The target was antibiotic biosynthesis monooxygenase.

Target sequence: MAAFVQIIEYRTSKPDEVAALTEEFRKAREAAGDGEAPVRATTGQDRDDPGRFLSIVEFASYEAAMENSNRADTTEFAQKMMALCDGETKFHNLDVTQSMEYTR

Starting nanobody, numbered sequentially rather than by an antibody scheme: QLQLVESGGGLVQAGGSLRLSCTASGRPFRMGWFRQGPGKEREFVASINLQFGFPYYADSVKGRFTISRDNAKNTLYLQMNSLKSEDTAVYYCAKGKNILTKDGRLLIGDVDVWGKGTRVTVSS

Here is the predicted structure of the unmutated complex.
Amino acid sequence: MAAFVQIIEYRTSKPDEVAALTEEFRKAREAAGDGEAPVRATTGQDRDDPGRFLSIVEFASYEAAMENSNRADTTEFAQKMMALCDGETKFHNLDVTQSMEYTR
Amino acid sequence: QLQLVESGGGLVQAGGSLRLSCTASGRPFRMGWFRQGPGKEREFVASINLQFGFPYYADSVKGRFTISRDNAKNTLYLQMNSLKSEDTAVYYCAKGKNILTKDGRLLIGDVDVWGKGTRVTVSS
Repeated sequence: MAAFVQIIEYRTSKPDEVAALTEEFRKAREAAGDGEAPVRATTGQDRDDPGRFLSIVEFASYEAAMENSNRADTTEFAQKMMALCDGETKFHNLDVTQSMEYTR
Repeated sequence: QLQLVESGGGLVQAGGSLRLSCTASGRPFRMGWFRQGPGKEREFVASINLQFGFPYYADSVKGRFTISRDNAKNTLYLQMNSLKSEDTAVYYCAKGKNILTKDGRLLIGDVDVWGKGTRVTVSS
């Protein structure tokens, strides 16, 4: 269960390139199997502002998120991602206080 | 409330070294150092995005200063080597808004919390 959630707000006019970069990173990390990774990541496009996207990244803990951020591959990913974004990217850093899962 | 506590300032001869420390009372993701010399405006020295671990430096200090962190102690460091008289200033630890820009530098307008400052004097 995720105890820490980071919501990342960004703008891009190149959403397909962002998606391709993100998928490439996910596959490389899974293939390596050597460290902390997000538990889940979900990205959505704002319906009221189509250039705006939010990525919801879930980690097991704050410490896991910080360990992930110390990796060189994460740094490279972030730099490539920022090259595809317009303007600043905003981070919301959340300690999970409630998590609920609904069954079918 | 996040608090920043600085230490390590002092008097040093040109060519010498000093290490500044800044302990944060919370879990910041973006921090840096600024400085204000006599009769000058506060200027950027270095910053680090704790999320991605990539440091950024002002051109005037690149190659001489190193910003680093100890996540276990919530402490930010500035190692200052090959000090020059021009480095004489009050050095401020800063915590910024949780944002990232293409150049990655912590802009003065994005600072949320300032430390009290620690004085560094470089003598000839």

All structures and binding effects here were computed, not measured, and could be wrong.

The first design made two substitutions in the starting nanobody, N98R and L100D. What Asn98 and Leu100 touched was unknown, because this parent could not be placed reliably on the target. Following the substitutions, the binder was predicted to bind more weakly, and both were dropped. Its placement was also uncertain, so no contact explained the loss.

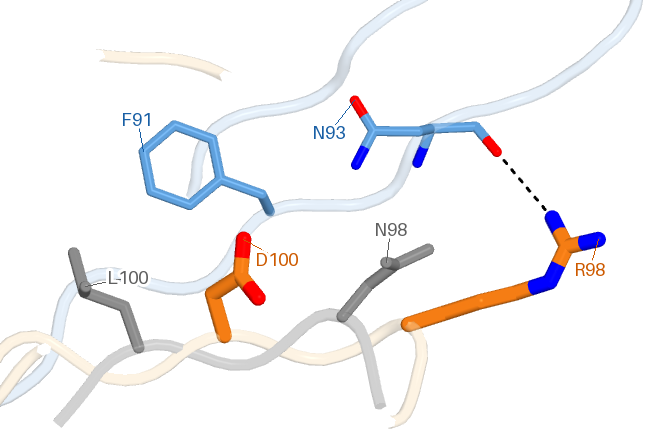
N98R and L100D near target Phe91 and Asn93, with the parent laid onto the new pose (old side chains gray, new ones orange, target residues blue). Each close-up shows one of several predicted models, with close polar atoms joined by dashes; the text follows the consensus of the predictions, so the two can differ.

The next design combined R27N and F52M, exchanging a positive charge for a small amide and an aromatic ring for a flexible nonpolar chain. Neither old residue had known partners. One would have expected this variant to bind about as tightly as the parent. It gave no dependable pose either, and the parent was retained.

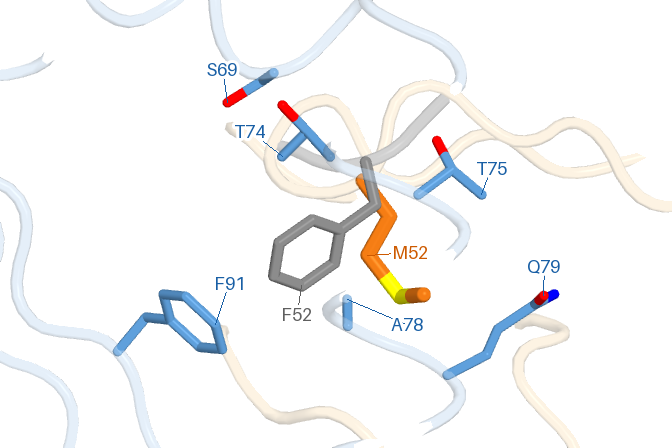
F52M with target Ser69, Thr74, Thr75, Ala78, Gln79 and Phe91.

F52Y and F54H replaced two binder phenylalanines, whose contacts were unresolved, with more polar rings. Predicted binding stayed roughly flat against the parent, and neither was kept. The pair seemed tolerated, but without a settled pose the surroundings of the rings could not be judged.

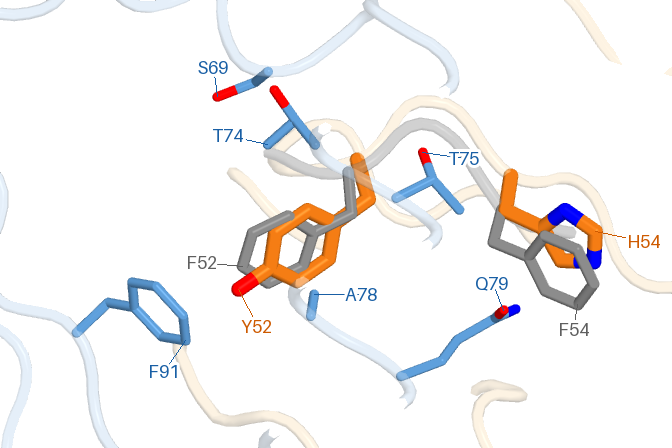
F52Y and F54H with target Ser69, Thr74, Thr75, Ala78, Gln79 and Phe91.

P28R and L100I again altered binder residues with no assignable contacts. Carrying them, the binder formed a weaker modelled interaction than the parent did, and the pose remained uncertain. Replacing proline frees the backbone, and isoleucine branches closer to the backbone than leucine, so either might have disturbed a loop's shape.

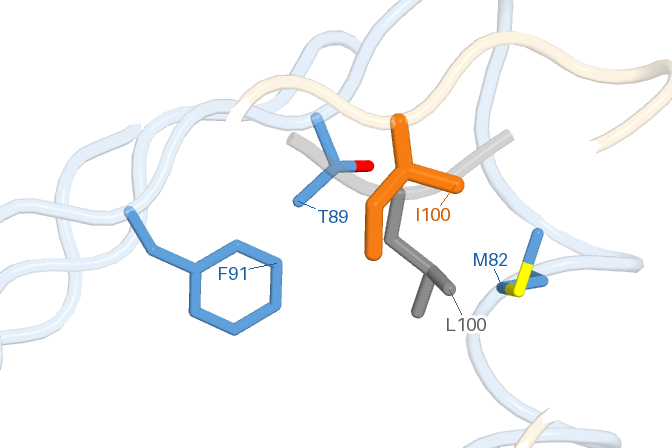
L100I beside target Met82, Thr89 and Phe91.

R27Q and L100R moved a positive charge from one binder loop to another, at positions whose partners were still unknown. The pair compromised predicted affinity and yielded no trustworthy pose. Every design that had replaced Leu100 had now lost ground, hinting that leucine suited the position, although a second substitution had always come along.

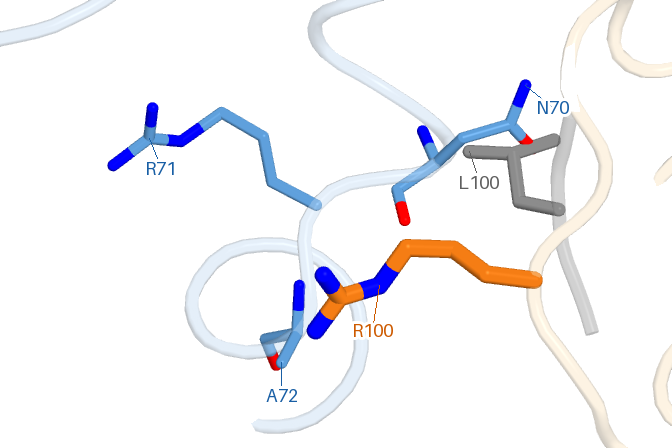
L100R near target Asn70, Arg71 and Ala72, with the parent laid onto the new pose.

F29W and N98L enlarged one binder ring and made a polar side chain hydrophobic. Neither Phe29 nor Asn98 could be located against the target. The change was computed to be affinity-reducing, so the starting sequence remained the parent. The new complex was too uncertain to suggest why.

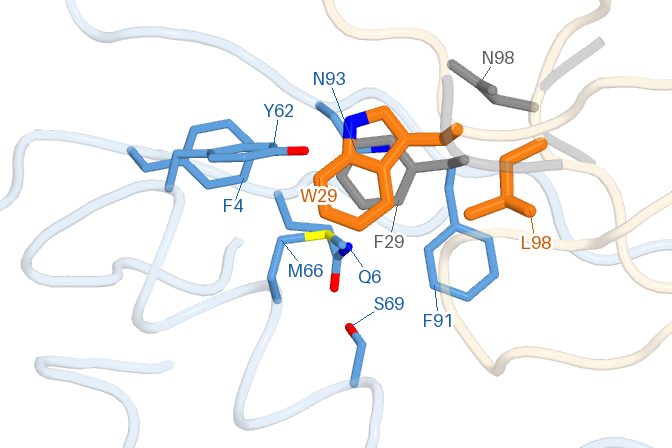
F29W and N98L among target Phe4, Gln6, Tyr62, Met66, Ser69, Phe91 and Asn93.

L50F and D110Y put aromatic rings in place of binder Leu50 and Asp110, whose contacts were likewise undefined. After these substitutions, the binder was predicted to bind more strongly, and it became the parent. A credible pose now emerged. Binder Tyr110 lay against target Glu88 and hydrogen-bonded to it, while Phe50 made no consistent contact. Exchanging a negative charge for a hydrogen-bond donor near a glutamate plausibly helped, although an indirect contribution from Phe50 could not be excluded.

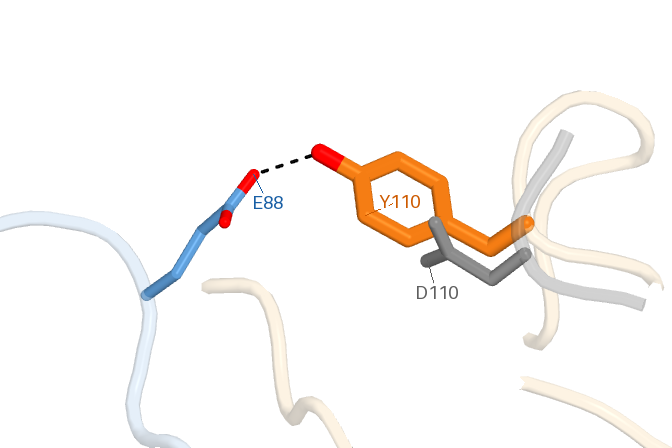
D110Y beside target Glu88.

R27S and F52Y were made on this new parent. Binder Arg27 had rested on target Tyr62 and formed a salt bridge with Asp95. Binder Phe52 had contacted target Ala78 and Phe91, with a backbone hydrogen bond to Thr75. The variant was expected to bind about as tightly as the parent and was not adopted. Ser27 only grazed target Tyr62 and Asn93, whereas Tyr52 kept the old ring's contacts and added target Thr74. The salt bridge thus appeared dispensable, unless the tyrosine had offset its loss.

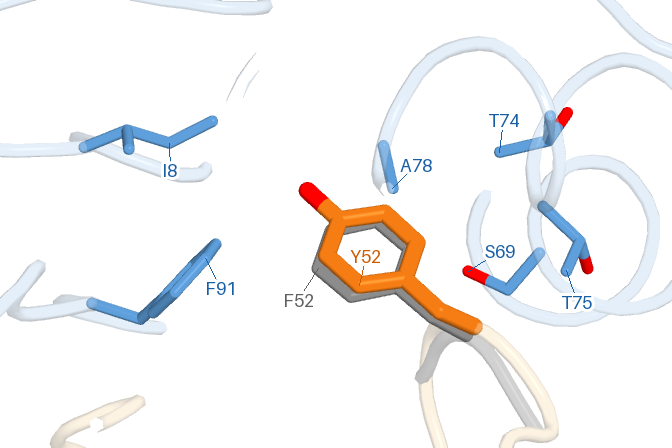
F52Y with target Ile8, Ser69, Thr74, Thr75, Ala78 and Phe91.

Q51R and F52N changed neighbouring binder residues. Gln51 had hydrogen-bonded to target Gln6, and both it and Phe52 had leaned on target Phe91. Predicted binding fell far below the parent's, and the binder could no longer be placed with confidence. A long charged side chain and a small polar one probably made a poor pair for the nonpolar surface around target Ala78 and Phe91.

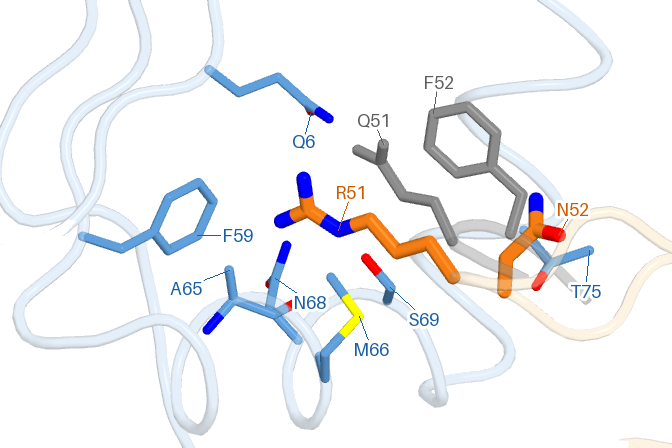
Q51R and F52N laid onto the parent's pose, with target Gln6, Phe59, Ala65, Met66, Asn68, Ser69 and Thr75.

L100H came together with Y110K. Binder Leu100 had packed against target Phe91 and shared a backbone-to-backbone hydrogen bond with Thr89, while binder Tyr110 had engaged target Glu88. With this pair, the modelled interaction was much weaker than the parent's, and no reliable pose remained. Lysine might have seemed a natural partner for glutamate, but any attraction apparently failed to make up for losing the packing of leucine and tyrosine.

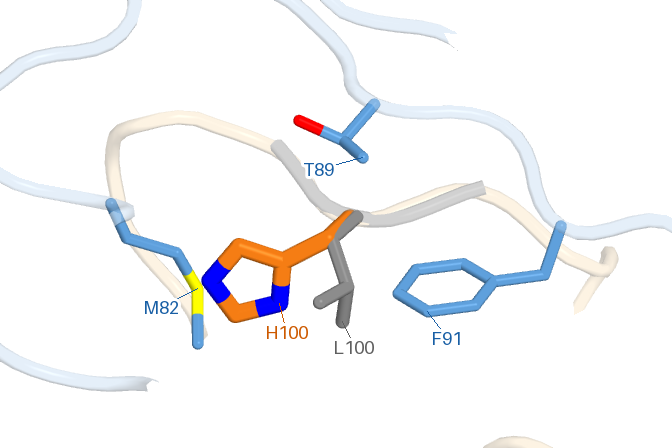
L100H beside target Met82, Thr89 and Phe91.

I99P and T101S flanked binder Leu100. Ile99 had lain against target Glu88 and Lys90, and Thr101 against the same glutamate. The substitutions severely compromised predicted affinity and left the pose unresolved. Proline restricts the backbone and lacks an amide hydrogen, so it may have spoiled the loop's pairing with the target strand. The smaller serine could also have cost some packing.

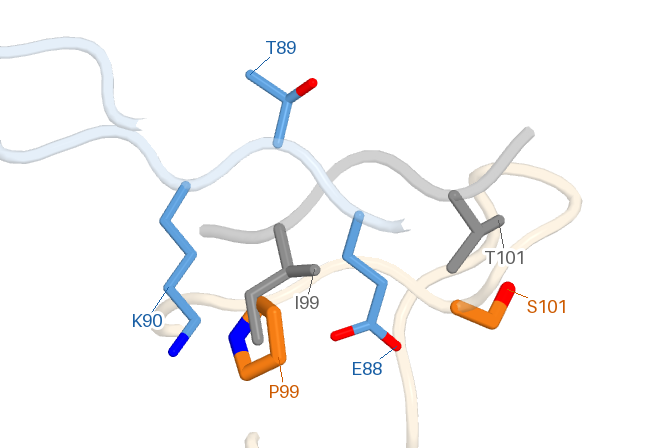
I99P and T101S along target Glu88, Thr89 and Lys90.

The next design carried R27F and P55T. Binder Arg27 had contacted target Tyr62 and Asp95, whereas Pro55 had no lasting contact with the target. The change was predicted to be affinity-enhancing, and both substitutions were carried forward. Phe27 only brushed target Tyr62, and Thr55 found no regular partner. Nearby, however, binder Phe29 left target Phe91 and settled against Tyr62, Met66 and Asn93, while binder Ile99 lost touch with target Lys90. The benefit may therefore have come from a repositioned loop, with neither substitution identifiable as the cause.

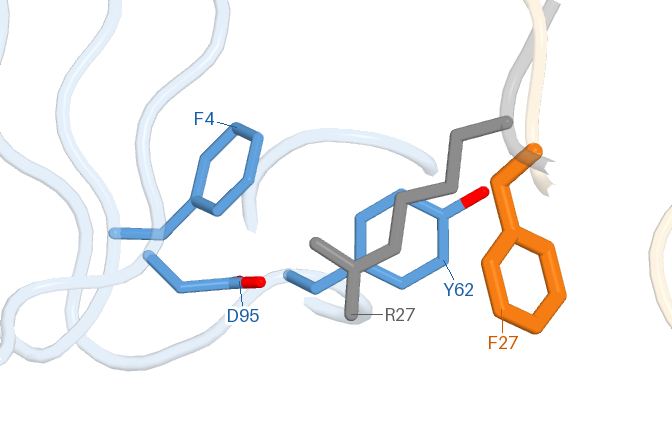
R27F near target Phe4, Tyr62 and Asp95.

Q51L was then paired with T101K. In the new parent, Gln51 had hydrogen-bonded to target Gln6 and Asn93, touched Phe91 and made a backbone hydrogen bond to Ser69. Binder Thr101 had rested on target Glu88. Following the substitutions, the binder was predicted to bind far more weakly. Leu51 lost the side-chain hydrogen bonds but kept the backbone one and packed against target Gln6 and Phe91. Lys101 touched target Glu88 without forming a salt bridge. Binder Lys102 lost its hold on target Met82 and Gly87, though binder Arg69 gained a hydrogen bond to target Asn70. Either the missing glutamine bonds or the disturbance beside Lys101 could have been responsible.

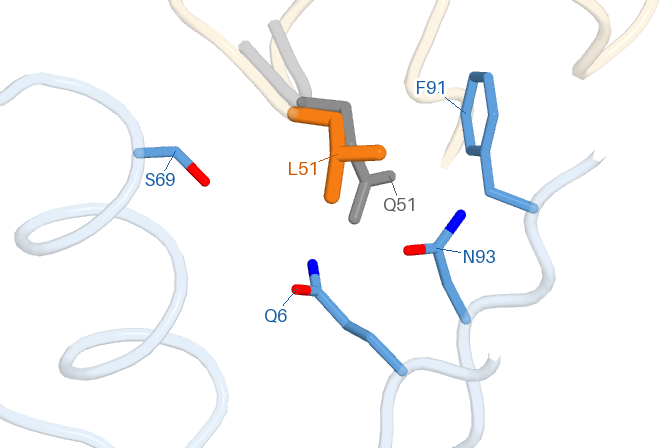
Q51L with target Gln6, Ser69, Phe91 and Asn93.

K97E and Y110N reversed the charge of binder Lys97, which had no persistent target contact, and shortened Tyr110, the partner of target Glu88. One would have expected this variant to bind much more weakly than the parent. Neither new residue held a contact. Binder Phe29 also left target Tyr62, binder Lys102 lost its bond to the backbone of target Met82, and binder Gln51 traded a hydrogen bond to target Asn93 for one to Ser69. Both replacements of Tyr110 had accompanied large losses, suggesting that the ring mattered, although Glu97 might itself have unsettled the loop.

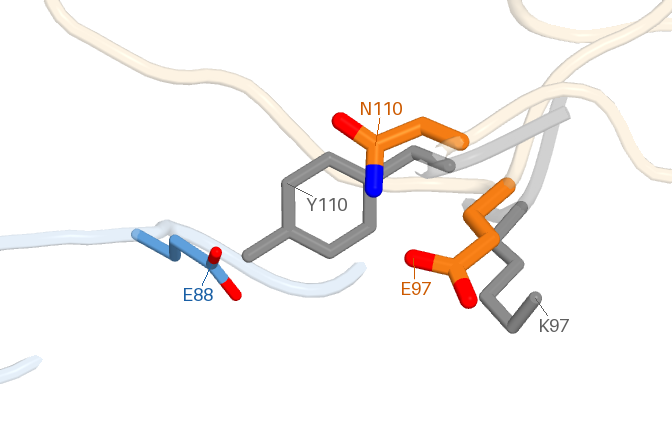
Y110N and K97E with target Glu88.

R30Y was combined with Q51L. Binder Arg30 had made no stable contact, and Gln51 had engaged target Gln6, Ser69, Phe91 and Asn93. Predicted binding rose above the parent's, and this design took its place. Tyr30 packed against target Phe91, while Leu51 contacted target Gln6, Ile8 and Phe91 and kept the backbone bond to Ser69. Binder Ile99 also regained target Lys90. Fuller nonpolar packing around Phe91 was a plausible reason. Since Q51L had appeared in both a large loss and a gain from the same parent, its companion evidently mattered, and the glutamine's hydrogen bonds seemed replaceable.

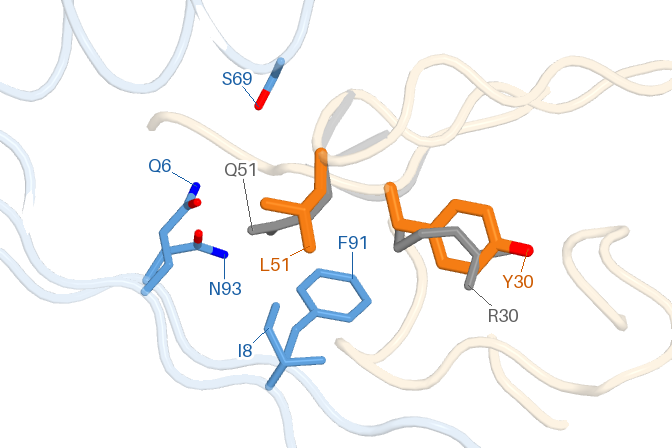
Q51L and R30Y with target Gln6, Ile8, Ser69, Phe91 and Asn93.

G53K and I99R added two positive charges. Binder Gly53 had skimmed target Ser69 and Thr75, and binder Ile99 had lain against target Glu88 and Lys90. Carrying both substitutions, the binder formed a weaker computed interaction than the parent did. Lys53 reached target Asn70, and Arg99 made a salt bridge with target Glu88 but also sat near the positive Lys90. Binder Thr101 and Tyr110 lost their packing on target Glu88, as did binder Lys102 on target Gly87. Repulsion and displaced neighbours may have outweighed the salt bridge, and giving up a flexible glycine may have added to the cost.

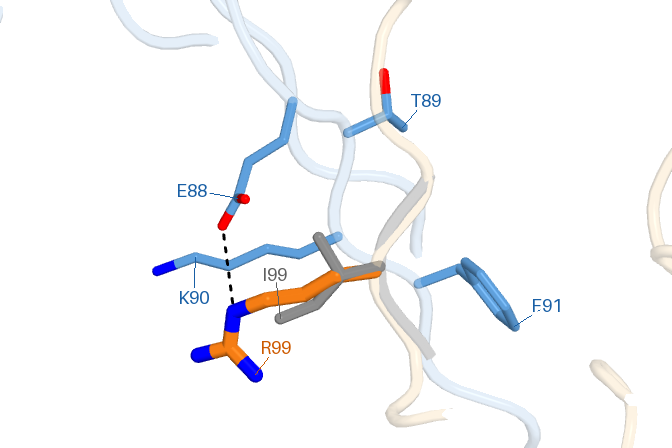
I99R along target Glu88, Thr89, Lys90 and Phe91.

Y30V and F50K replaced two binder rings. Tyr30 had rested on target Phe91, and Phe50 had lightly touched target Met66 and Ser69. The pair lowered predicted affinity and was dropped. Val30 still reached target Phe91, now joined by binder Phe29, and Lys50 hydrogen-bonded to target Tyr62 and lay against Met66. However, binder Ile99 and Lys102 slipped from target Lys90 and Gly87, respectively. Valine may have covered Phe91 less well, or a charge beside the nonpolar Met66 may have cost more than its hydrogen bond returned.

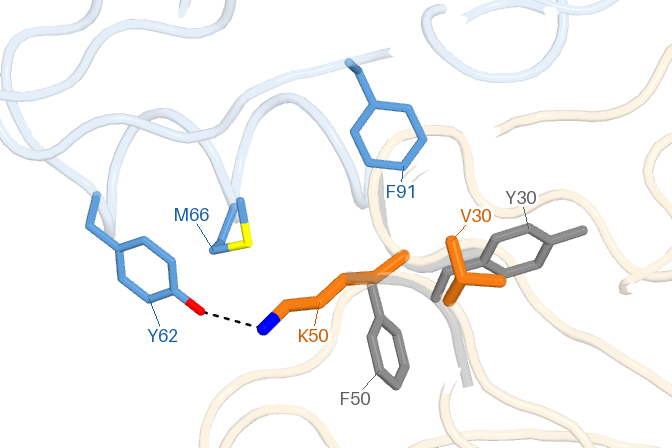
F50K and Y30V with target Tyr62, Met66 and Phe91.

The best design overall thus carried R27F, R30Y, L50F, Q51L, P55T and D110Y. It was predicted to bind far better than the starting nanobody, with moderate confidence in the modelled interface.

Final sequence: QLQLVESGGGLVQAGGSLRLSCTASGFPFYMGWFRQGPGKEREFVASINFLFGFTYYADSVKGRFTISRDNAKNTLYLQMNSLKSEDTAVYYCAKGKNILTKDGRLLIGYVDVWGKGTRVTVSS

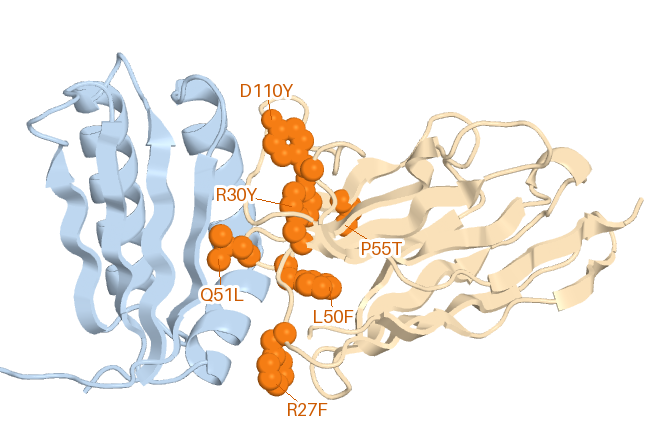
The whole final complex, with the target pale blue, the binder pale orange and side chains that differ from the start as orange spheres.

The predictions favored a binder that paired with the target strand from Glu88 to Phe91. Binder Asn98 and Leu100 supplied backbone hydrogen bonds to target Phe91 and Thr89, while binder Tyr30 and Leu51 gave Phe91 aromatic and aliphatic cover. Target Glu88 was best served by uncharged partners: binder Ile99, Thr101 and the hydrogen-bonding Tyr110. Beside them, binder Lys102 donated hydrogen bonds to the target backbone at Met82 and Cys85.

Against the target's helices, the favored design presented aromatic rings. Binder Phe27 and Phe29 met target Tyr62, and binder Phe52 and Phe54 met the surface around target Ala78. Tyrosine or methionine appeared tolerable at binder position 52.

The predictions argued against replacing binder Asn98, Leu100 or Tyr110, putting proline at 99, or adding charges at 50, 51, 53 or 98 to 101, even where a salt bridge to target Glu88 looked available. Because every design changed two residues at once, each of these single-position preferences remained an inference.